The starting design was a 120-residue nanobody directed against a fungal DUF423-domain-containing protein.

Target sequence: MDRETFWKIGASYGAAAVALGAFGAHGLKRHINDPARIANWNTAAHYQLIHAVVVLVAGDHPVAASLLTAGMTMFSGSIYALTLDPARFRFMGPITPLGGLLMIAGWVTLAFSKSGNATRAMRL

Starting design: QVQLQESGGGLVQAGGSLRLSCAASGSTSGIKFMGWYRQAPGKQRELVAAIDNEGTPYYANSVKGRFTISRDNAANTVYLQMNSLKPEDTAVYYCNVSVPPFGGFLVSYWGQGTQVTVSS

Folding the sequences together gives this model.
Amino acid sequence: MDRETFWKIGASYGAAAVALGAFGAHGLKRHINDPARIANWNTAAHYQLIHAVVVLVAGDHPVAASLLTAGMTMFSGSIYALTLDPARFRFMGPITPLGGLLMIAGWVTLAFSKSGNATRAMRL
Amino acid sequence: QVQLQESGGGLVQAGGSLRLSCAASGSTSGIKFMGWYRQAPGKQRELVAAIDNEGTPYYANSVKGRFTISRDNAANTVYLQMNSLKPEDTAVYYCNVSVPPFGGFLVSYWGQGTQVTVSS
């Protein structure tokens, strides 16, 4: 995948995270009164937004950007599904920690990478 | 890593009262929510009441005014006082604790459940 594709993914996931976070704050309570499930939904939206920003600017680091994208999709996506219908999506329980591990691997990949061109491009 | 010991269930006449308790042991630091869920035959498990680590209670609409949740943080124990019991309250009651292992994501631990039966 190229830089343009990760830019679009990061921007799209960021917009979705804001919308999902707003739903968690206002709409989700109409269907779910369990405070622990609501708290986990909000964590999922928050993690998605943070990692979407990283993907947005990580175009020169395609391995890291891919790991972060896959990781946040698995982490936040599984939490959203488990919050909405825990009985139906029970099989997704192990996907959440695996998504977390992929996000960690993406950050570690960035930590060992050169920052140069992404920072310069963003200034333009 | 968290073990839960429930007690206090049983058979009671409609209009009666029961008090459930649940003691948490093991890795109990940082428990965010303690609470009670119930499951009647053929129905999905539902929240009855929860209480956070600051003492804020949360109740299902069906039990408001009848049930009271409380928490002893020093003993890591949650209590559910159930008054004015109805036959509709008949279910297995499960203790639950929610603990963040990292990043604010909460993981649940469940008790084995205790039967509450309310006869009419």
């Amino acid at each position: 995948m190229d830089r343009e594709t990760f830019w679009k993914i990061g921007a799209s996931y960021g917009a979705a995270a804001v919308a999902l976070g707003a739903f968690g704050a206002h709409g989700l309570k109409r269907h779910i009164n369990d405070p622990a499930r609501i708290a986990n939904w909000n964590t999922a939206a928050h993690y998605q937004l943070i990692h979407a920003v990283v993907v947005l600017v990580a175009g020169d680091h395609p391995v890291a950007a891919s790991l972060l994208t896959a990781g946040m999709t698995m982490f936040s996506g599984s939490i959203y599904a488990l919050t909405l219908d825990p009985a139906r999506f029970r099989f997704m329980g192990p996907i959440t920690p695996l998504g977390g591990l992929l996000m960690i691997a993406g950050w570690v990949t960035l930590a060992f990478s050169k920052s140069g061109n992404a920072t310069r491009a963003m200034r333009l | 890593q968290v073990q839960l010991q429930e007690s206090g269930g049983g058979l009671v006449q409609a209009g009666g009262s029961l008090r459930l308790s649940c003691a948490a042991s093991g890795s109990t630091s940082g428990i965010k929510f303690m609470g009670w869920y119930r499951q009647a035959p053929g129905k999905q498990r539902e929240l009855v009441a929860a209480i956070d680590n600051e003492g804020t209670p949360y109740y299902a609409n069906s039990v408001k005014g009848r049930f009271t949740i409380s928490r002893d943080n020093a003993a890591n124990t949650v209590y559910l006082q159930m008054n004015s019991l109805k036959p509709e309250d008949t279910a297995v009651y499960y203790c639950n604790v929610s603990v963040p292992p990292f990043g604010g994501f909460l993981v649940s631990y469940w008790g084995q459940g205790t039967q509450v039966t309310v006869s009419s």

Residues are numbered sequentially along each chain, not by an antibody scheme. All structures and outcomes described here were computed, so experiments might show different effects on binding.

The nanobody met the target in two adjoining areas. In the first, framework Tyr37 hydrogen-bonded to the target's loop residue Asp34, and framework Leu47 lay against target Asn33 and Asp34. Phe33 of CDR1 and Ala50 and Tyr58 of CDR2 surrounded target Pro35. In the second, CDR3 reached across the target's helices, using the side chains of Phe105 and Leu106 and the backbone of Gly103 and Leu106. This design served as the initial running best.

The first design changed Ser98 to Thr in CDR3, where the serine only grazed target Ala36. Predicted binding was essentially unchanged, and the substitution was not kept. Threonine made the same marginal contact, so its extra methyl group apparently found little to engage.

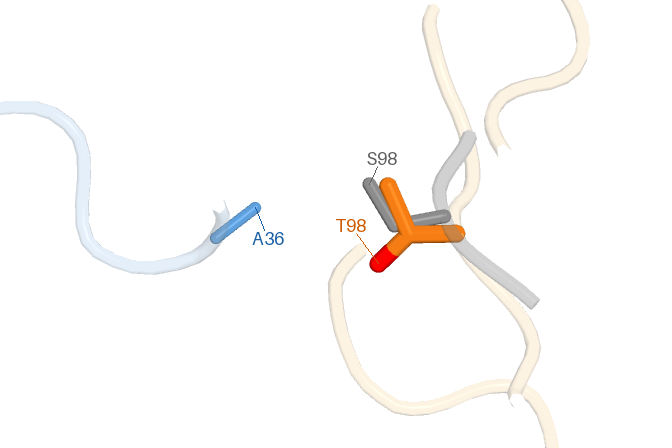
Ser98 to Thr beside target Ala36, with the old side chain in gray, the new one in orange and target residues in blue. Here and below, any dashes link polar atoms that lie close in one sampled model; the text counts only contacts that most of the models share.

The next design changed Gly104 to Asn. This CDR3 glycine had brushed target Asn40 and Thr43. The result was neither a better nor a poorer predicted binder, and the starting design remained the running best. Asn104 rested against Thr43, which suggested that there was room for a side chain but little to gain from this one.

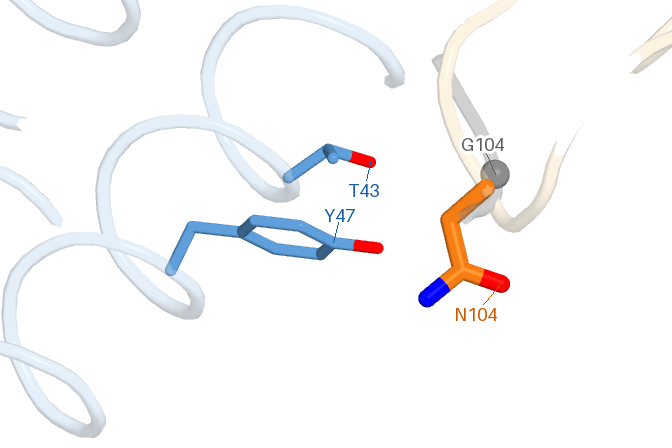
Gly104 to Asn, with target Thr43 and Tyr47.

Ser98 to Leu was then combined with Phe105 to Ser. Whereas Ser98 had scarcely reached the target, Phe105 had packed against target Asn40, Ile79 and Thr96. The pair gave a far poorer predicted binder and was discarded. The model could no longer place the nanobody reliably. Loss of the large aromatic side chain was a plausible cause, although the leucine's effect could not be separated from it.

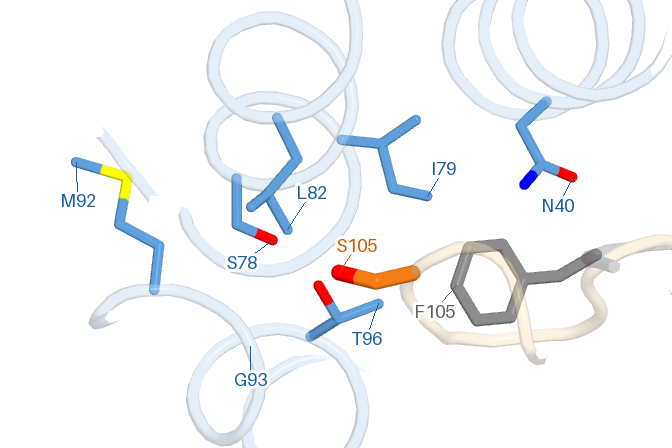
Phe105 to Ser, overlaid on the earlier design's pose, among target residues including Asn40, Ile79 and Thr96.

Another design paired Phe33 to Leu with Phe105 to Ile. The first ring had covered target Pro35 and Ala36, and the second Asn40, Ile79 and Thr96. This design was a poorer predicted binder than the running best and was dropped. Leu33 kept both contacts, while Ile105 touched Asn40, Thr43, Phe75 and Ile79 but not Thr96. Aliphatic side chains thus preserved a pose, but one or both may have fitted less well than a flat ring.

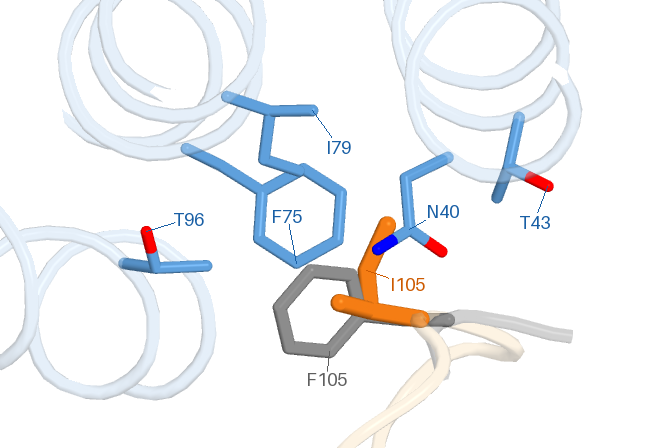
Phe105 to Ile, with target Asn40, Thr43, Phe75, Ile79 and Thr96.

Tyr58 to Ile was tested together with Gly103 to Glu. The tyrosine had leaned on target Pro35, and the glycine backbone had hydrogen-bonded to target Tyr47. A poorer predicted binder resulted, and neither substitution was retained. Ile58 still met Pro35, but Glu103 lost the hydrogen bond and hardly reached Tyr47. Elsewhere, binder Phe102 gained a contact with target Phe75, and binder Leu47 lost its contact with target Asp34. A charge near aromatic target residues may have been unfavorable, as may the loss of the ring at position 58.

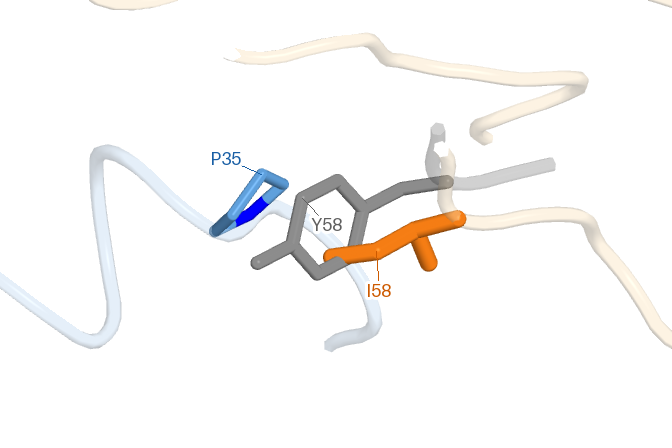
Tyr58 to Ile beside target Pro35.

Phe33 to Val was examined alone, replacing the CDR1 ring that lay over target Pro35 and Ala36. This single substitution made the nanobody a far poorer predicted binder and was rejected. No dependable pose emerged. Since leucine had maintained these contacts, the shorter, beta-branched valine probably lacked the necessary reach.

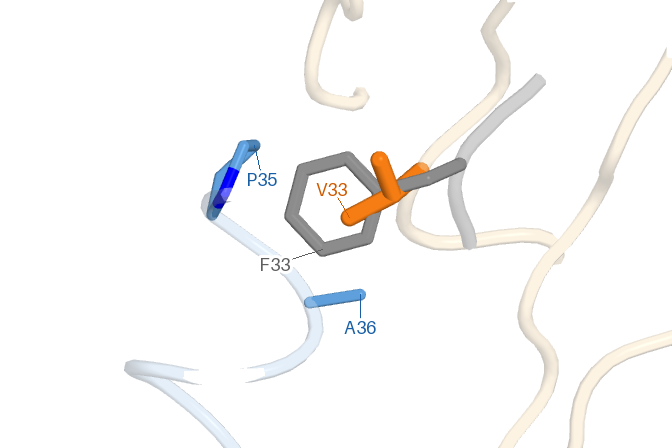
Phe33 to Val, with target Pro35 and Ala36.

The following design combined Phe33 to Leu with Tyr58 to Gly. Both original rings had touched target Pro35, and Phe33 had also touched Ala36. It was a much poorer predicted binder, so the starting design stayed in place. Its position on the target was uncertain. Leu33 had been compatible with a pose while Tyr58 was present, suggesting that trimming both sides of the proline contact removed too much support.

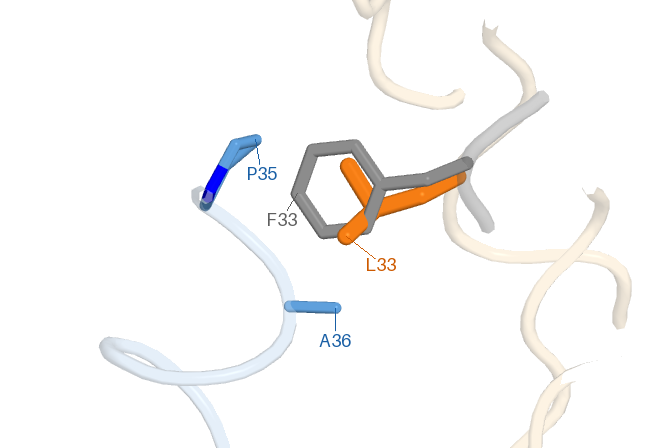
Phe33 to Leu, with target Pro35 and Ala36.

Phe105 to Tyr added a hydroxyl to the CDR3 ring that contacted target Asn40, Ile79 and Thr96. The design was a better predicted binder and became the running best. Tyr105 retained Ile79 and Thr96 and exchanged Asn40 for Phe75. No new hydrogen bond was identified, so the gain may have come from better seating of the ring against the hydrophobic helix surface.

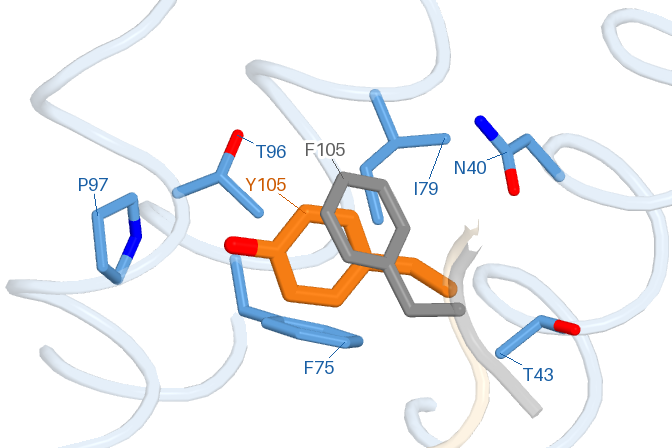
Phe105 to Tyr among target residues including Asn40, Phe75, Ile79 and Thr96.

On the Tyr105 background, Leu106 was changed to Asn. This CDR3 leucine had packed against target Ala36 and Asn40, with its backbone hydrogen-bonded to Asn40. The variant was a poorer predicted binder, and leucine was retained. Asn106 kept the backbone bond and added a side-chain bond to Asn40, while binder Gly104 gained a backbone bond to target Thr43. The leucine's packing was lost, however, and the new bonds apparently did not compensate, perhaps because polar groups must shed water to form them.

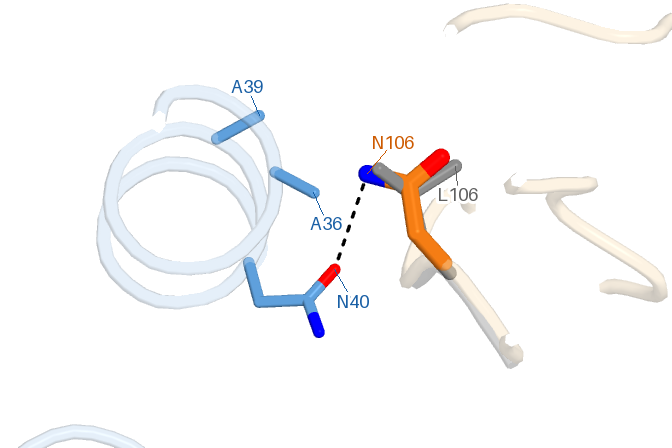
Leu106 to Asn, with target Ala36, Ala39 and Asn40.

Ser98 to Arg and Gly103 to Leu were introduced together. The serine had been at the edge of contact with target Ala36, and the glycine had offered its backbone bond to target Tyr47. Together they produced a better predicted binder, which was carried forward as the running best. Arg98 formed a salt bridge with target Asp34 and lay against Ala36. Leu103 preserved the Tyr47 bond and added packing on target Phe75 and Gly100. Both changes appeared chemically complementary to the target, but neither was tested alone.

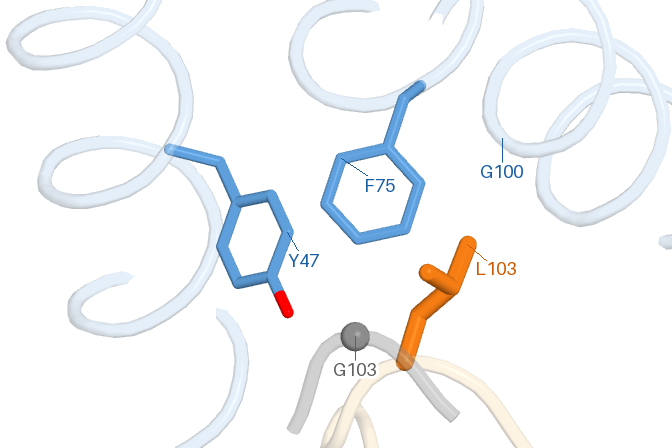
Gly103 to Leu, with target Tyr47, Phe75 and Gly100.

Leu106 to Phe then enlarged the side chain that sat against target Ala36 and Asn40. The design was a far poorer predicted binder than the running best and was set aside. Phe106 kept the backbone bond to Asn40, but its ring lay on Ala36 and Ala39 and no longer packed on Asn40. Taken with the asparagine result, this suggested a site that needed leucine's shape as well as its hydrophobicity.

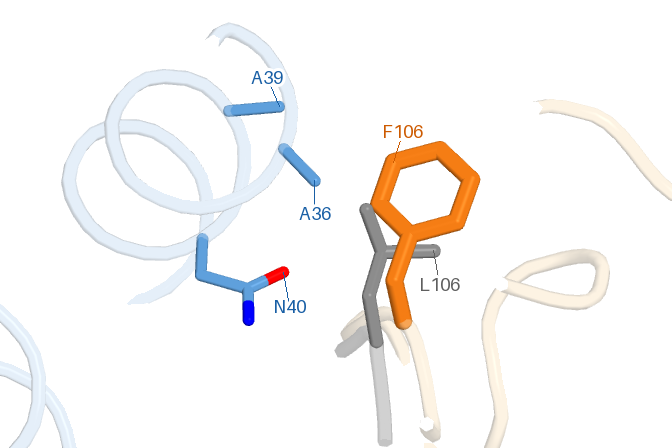
Leu106 to Phe, with target Ala36, Ala39 and Asn40.

Ala50 to Tyr was made in CDR2, where the alanine by then made only slight contact with target Pro35. The substitution yielded a much poorer predicted binder and was not adopted. Tyr50 did pack on Pro35, but binder Phe33 and Tyr58 both lost that contact, and binder Leu47 lost target Asn33. The added bulk probably crowded out its neighbors.

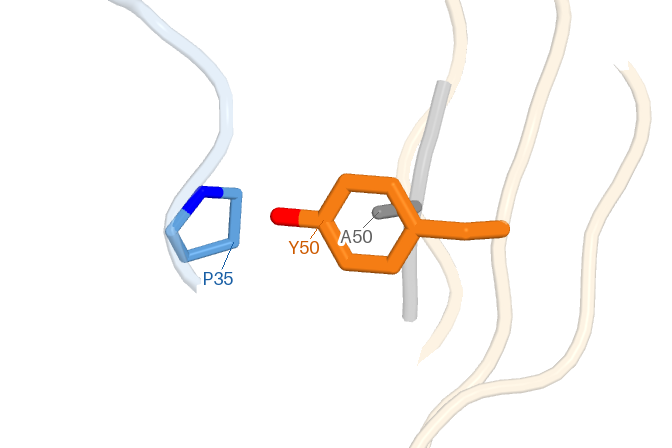
Ala50 to Tyr beside target Pro35.

Pro101 to Thr altered a CDR3 residue that had no persistent contact with the target. This design was a far better predicted binder and took over as the running best. Thr101 made no persistent contact either, so the contacts did not explain the gain. Removing one of two consecutive prolines may have let the loop adopt a more suitable shape.

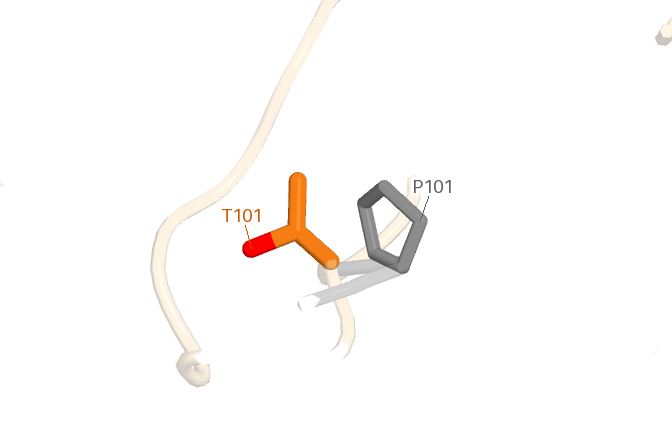
Pro101 to Thr, with no target residue close enough to be drawn.

Tyr58 to Asp was next paired with Leu103 to Ser. The tyrosine had contacted target Pro35, while the leucine had touched target Phe75 and Gly100 and held the backbone bond to Tyr47. The combination was a far poorer predicted binder and was discarded. Asp58 remained against Pro35, and Ser103 touched Tyr47 and Phe75, but the hydrogen bond and the Gly100 contact were gone. Both substitutions put small polar groups against largely nonpolar surfaces, and either could have been responsible.

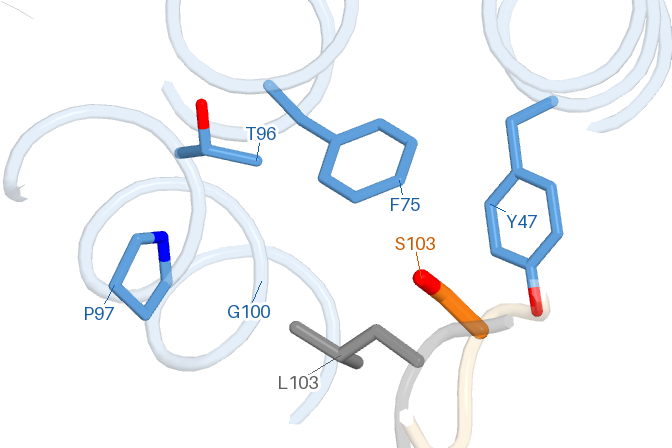
Leu103 to Ser among target residues including Tyr47, Phe75 and Gly100.

Tyr105 to Ser and Leu106 to Val shortened two adjacent CDR3 side chains. The tyrosine had covered target Phe75, Ile79 and Thr96, and the leucine Ala36 and Asn40. A much poorer predicted binder resulted, leaving the running best unchanged. As with the earlier Ser105 design, no reliable pose was found. This was consistent with a need for bulk at position 105, though valine may also have contributed.

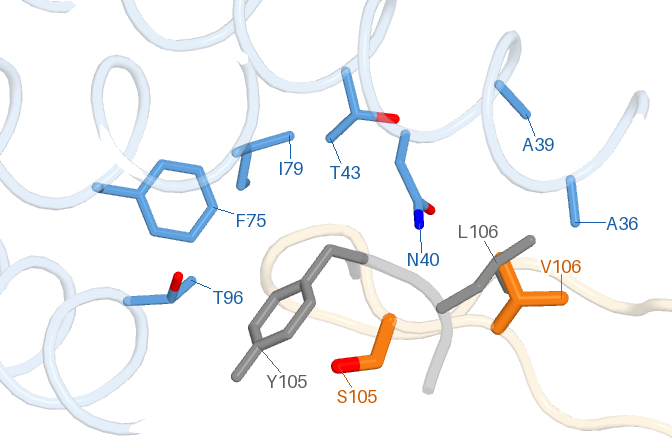
Tyr105 to Ser and Leu106 to Val, with target residues including Ala36, Asn40, Phe75, Ile79 and Thr96.

The best design overall carried Ser98 to Arg, Pro101 to Thr, Gly103 to Leu and Phe105 to Tyr. It was a far better predicted binder than the starting design, and its interface was modelled with confidence.

Final design: QVQLQESGGGLVQAGGSLRLSCAASGSTSGIKFMGWYRQAPGKQRELVAAIDNEGTPYYANSVKGRFTISRDNAANTVYLQMNSLKPEDTAVYYCNVRVPTFLGYLVSYWGQGTQVTVSS

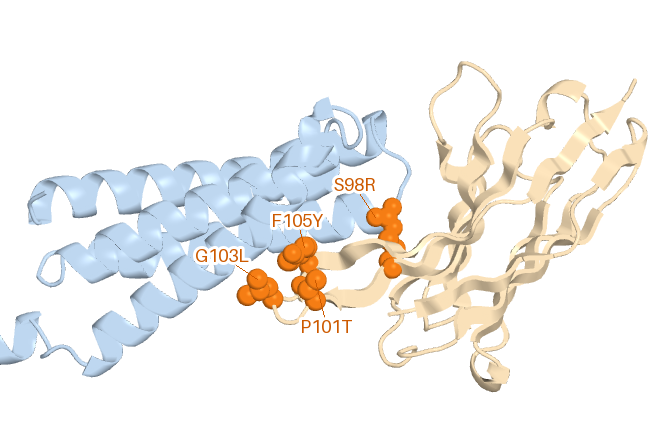
The final complex, with the target in pale blue, the binder in pale orange and the side chains that differ from the start as orange spheres.

For this target, the predictions favored enclosing Pro35 with the binder's aromatic Phe33 and Tyr58 while keeping position 50 small. The target's Asn33 and Asp34 were met by framework Leu47 and Tyr37, with Arg98 supplying a positive charge to Asp34. On the helices, the preferred CDR3 had Tyr105 against target Phe75, Ile79 and Thr96, and Leu106 against Ala36 and Asn40. It also had Leu103 against Phe75 and Gly100, backbone hydrogen bonds to Asn40 and Tyr47, and threonine in place of proline at position 101. The support for Tyr58, Arg98 and Leu103 came only from paired substitutions. The predictions disfavored valine at binder position 33, bulk at 50, and a polar or aromatic replacement at 106. Designs with small or acidic replacements at 58 and 103, or serine at 105, were also poorer predicted binders.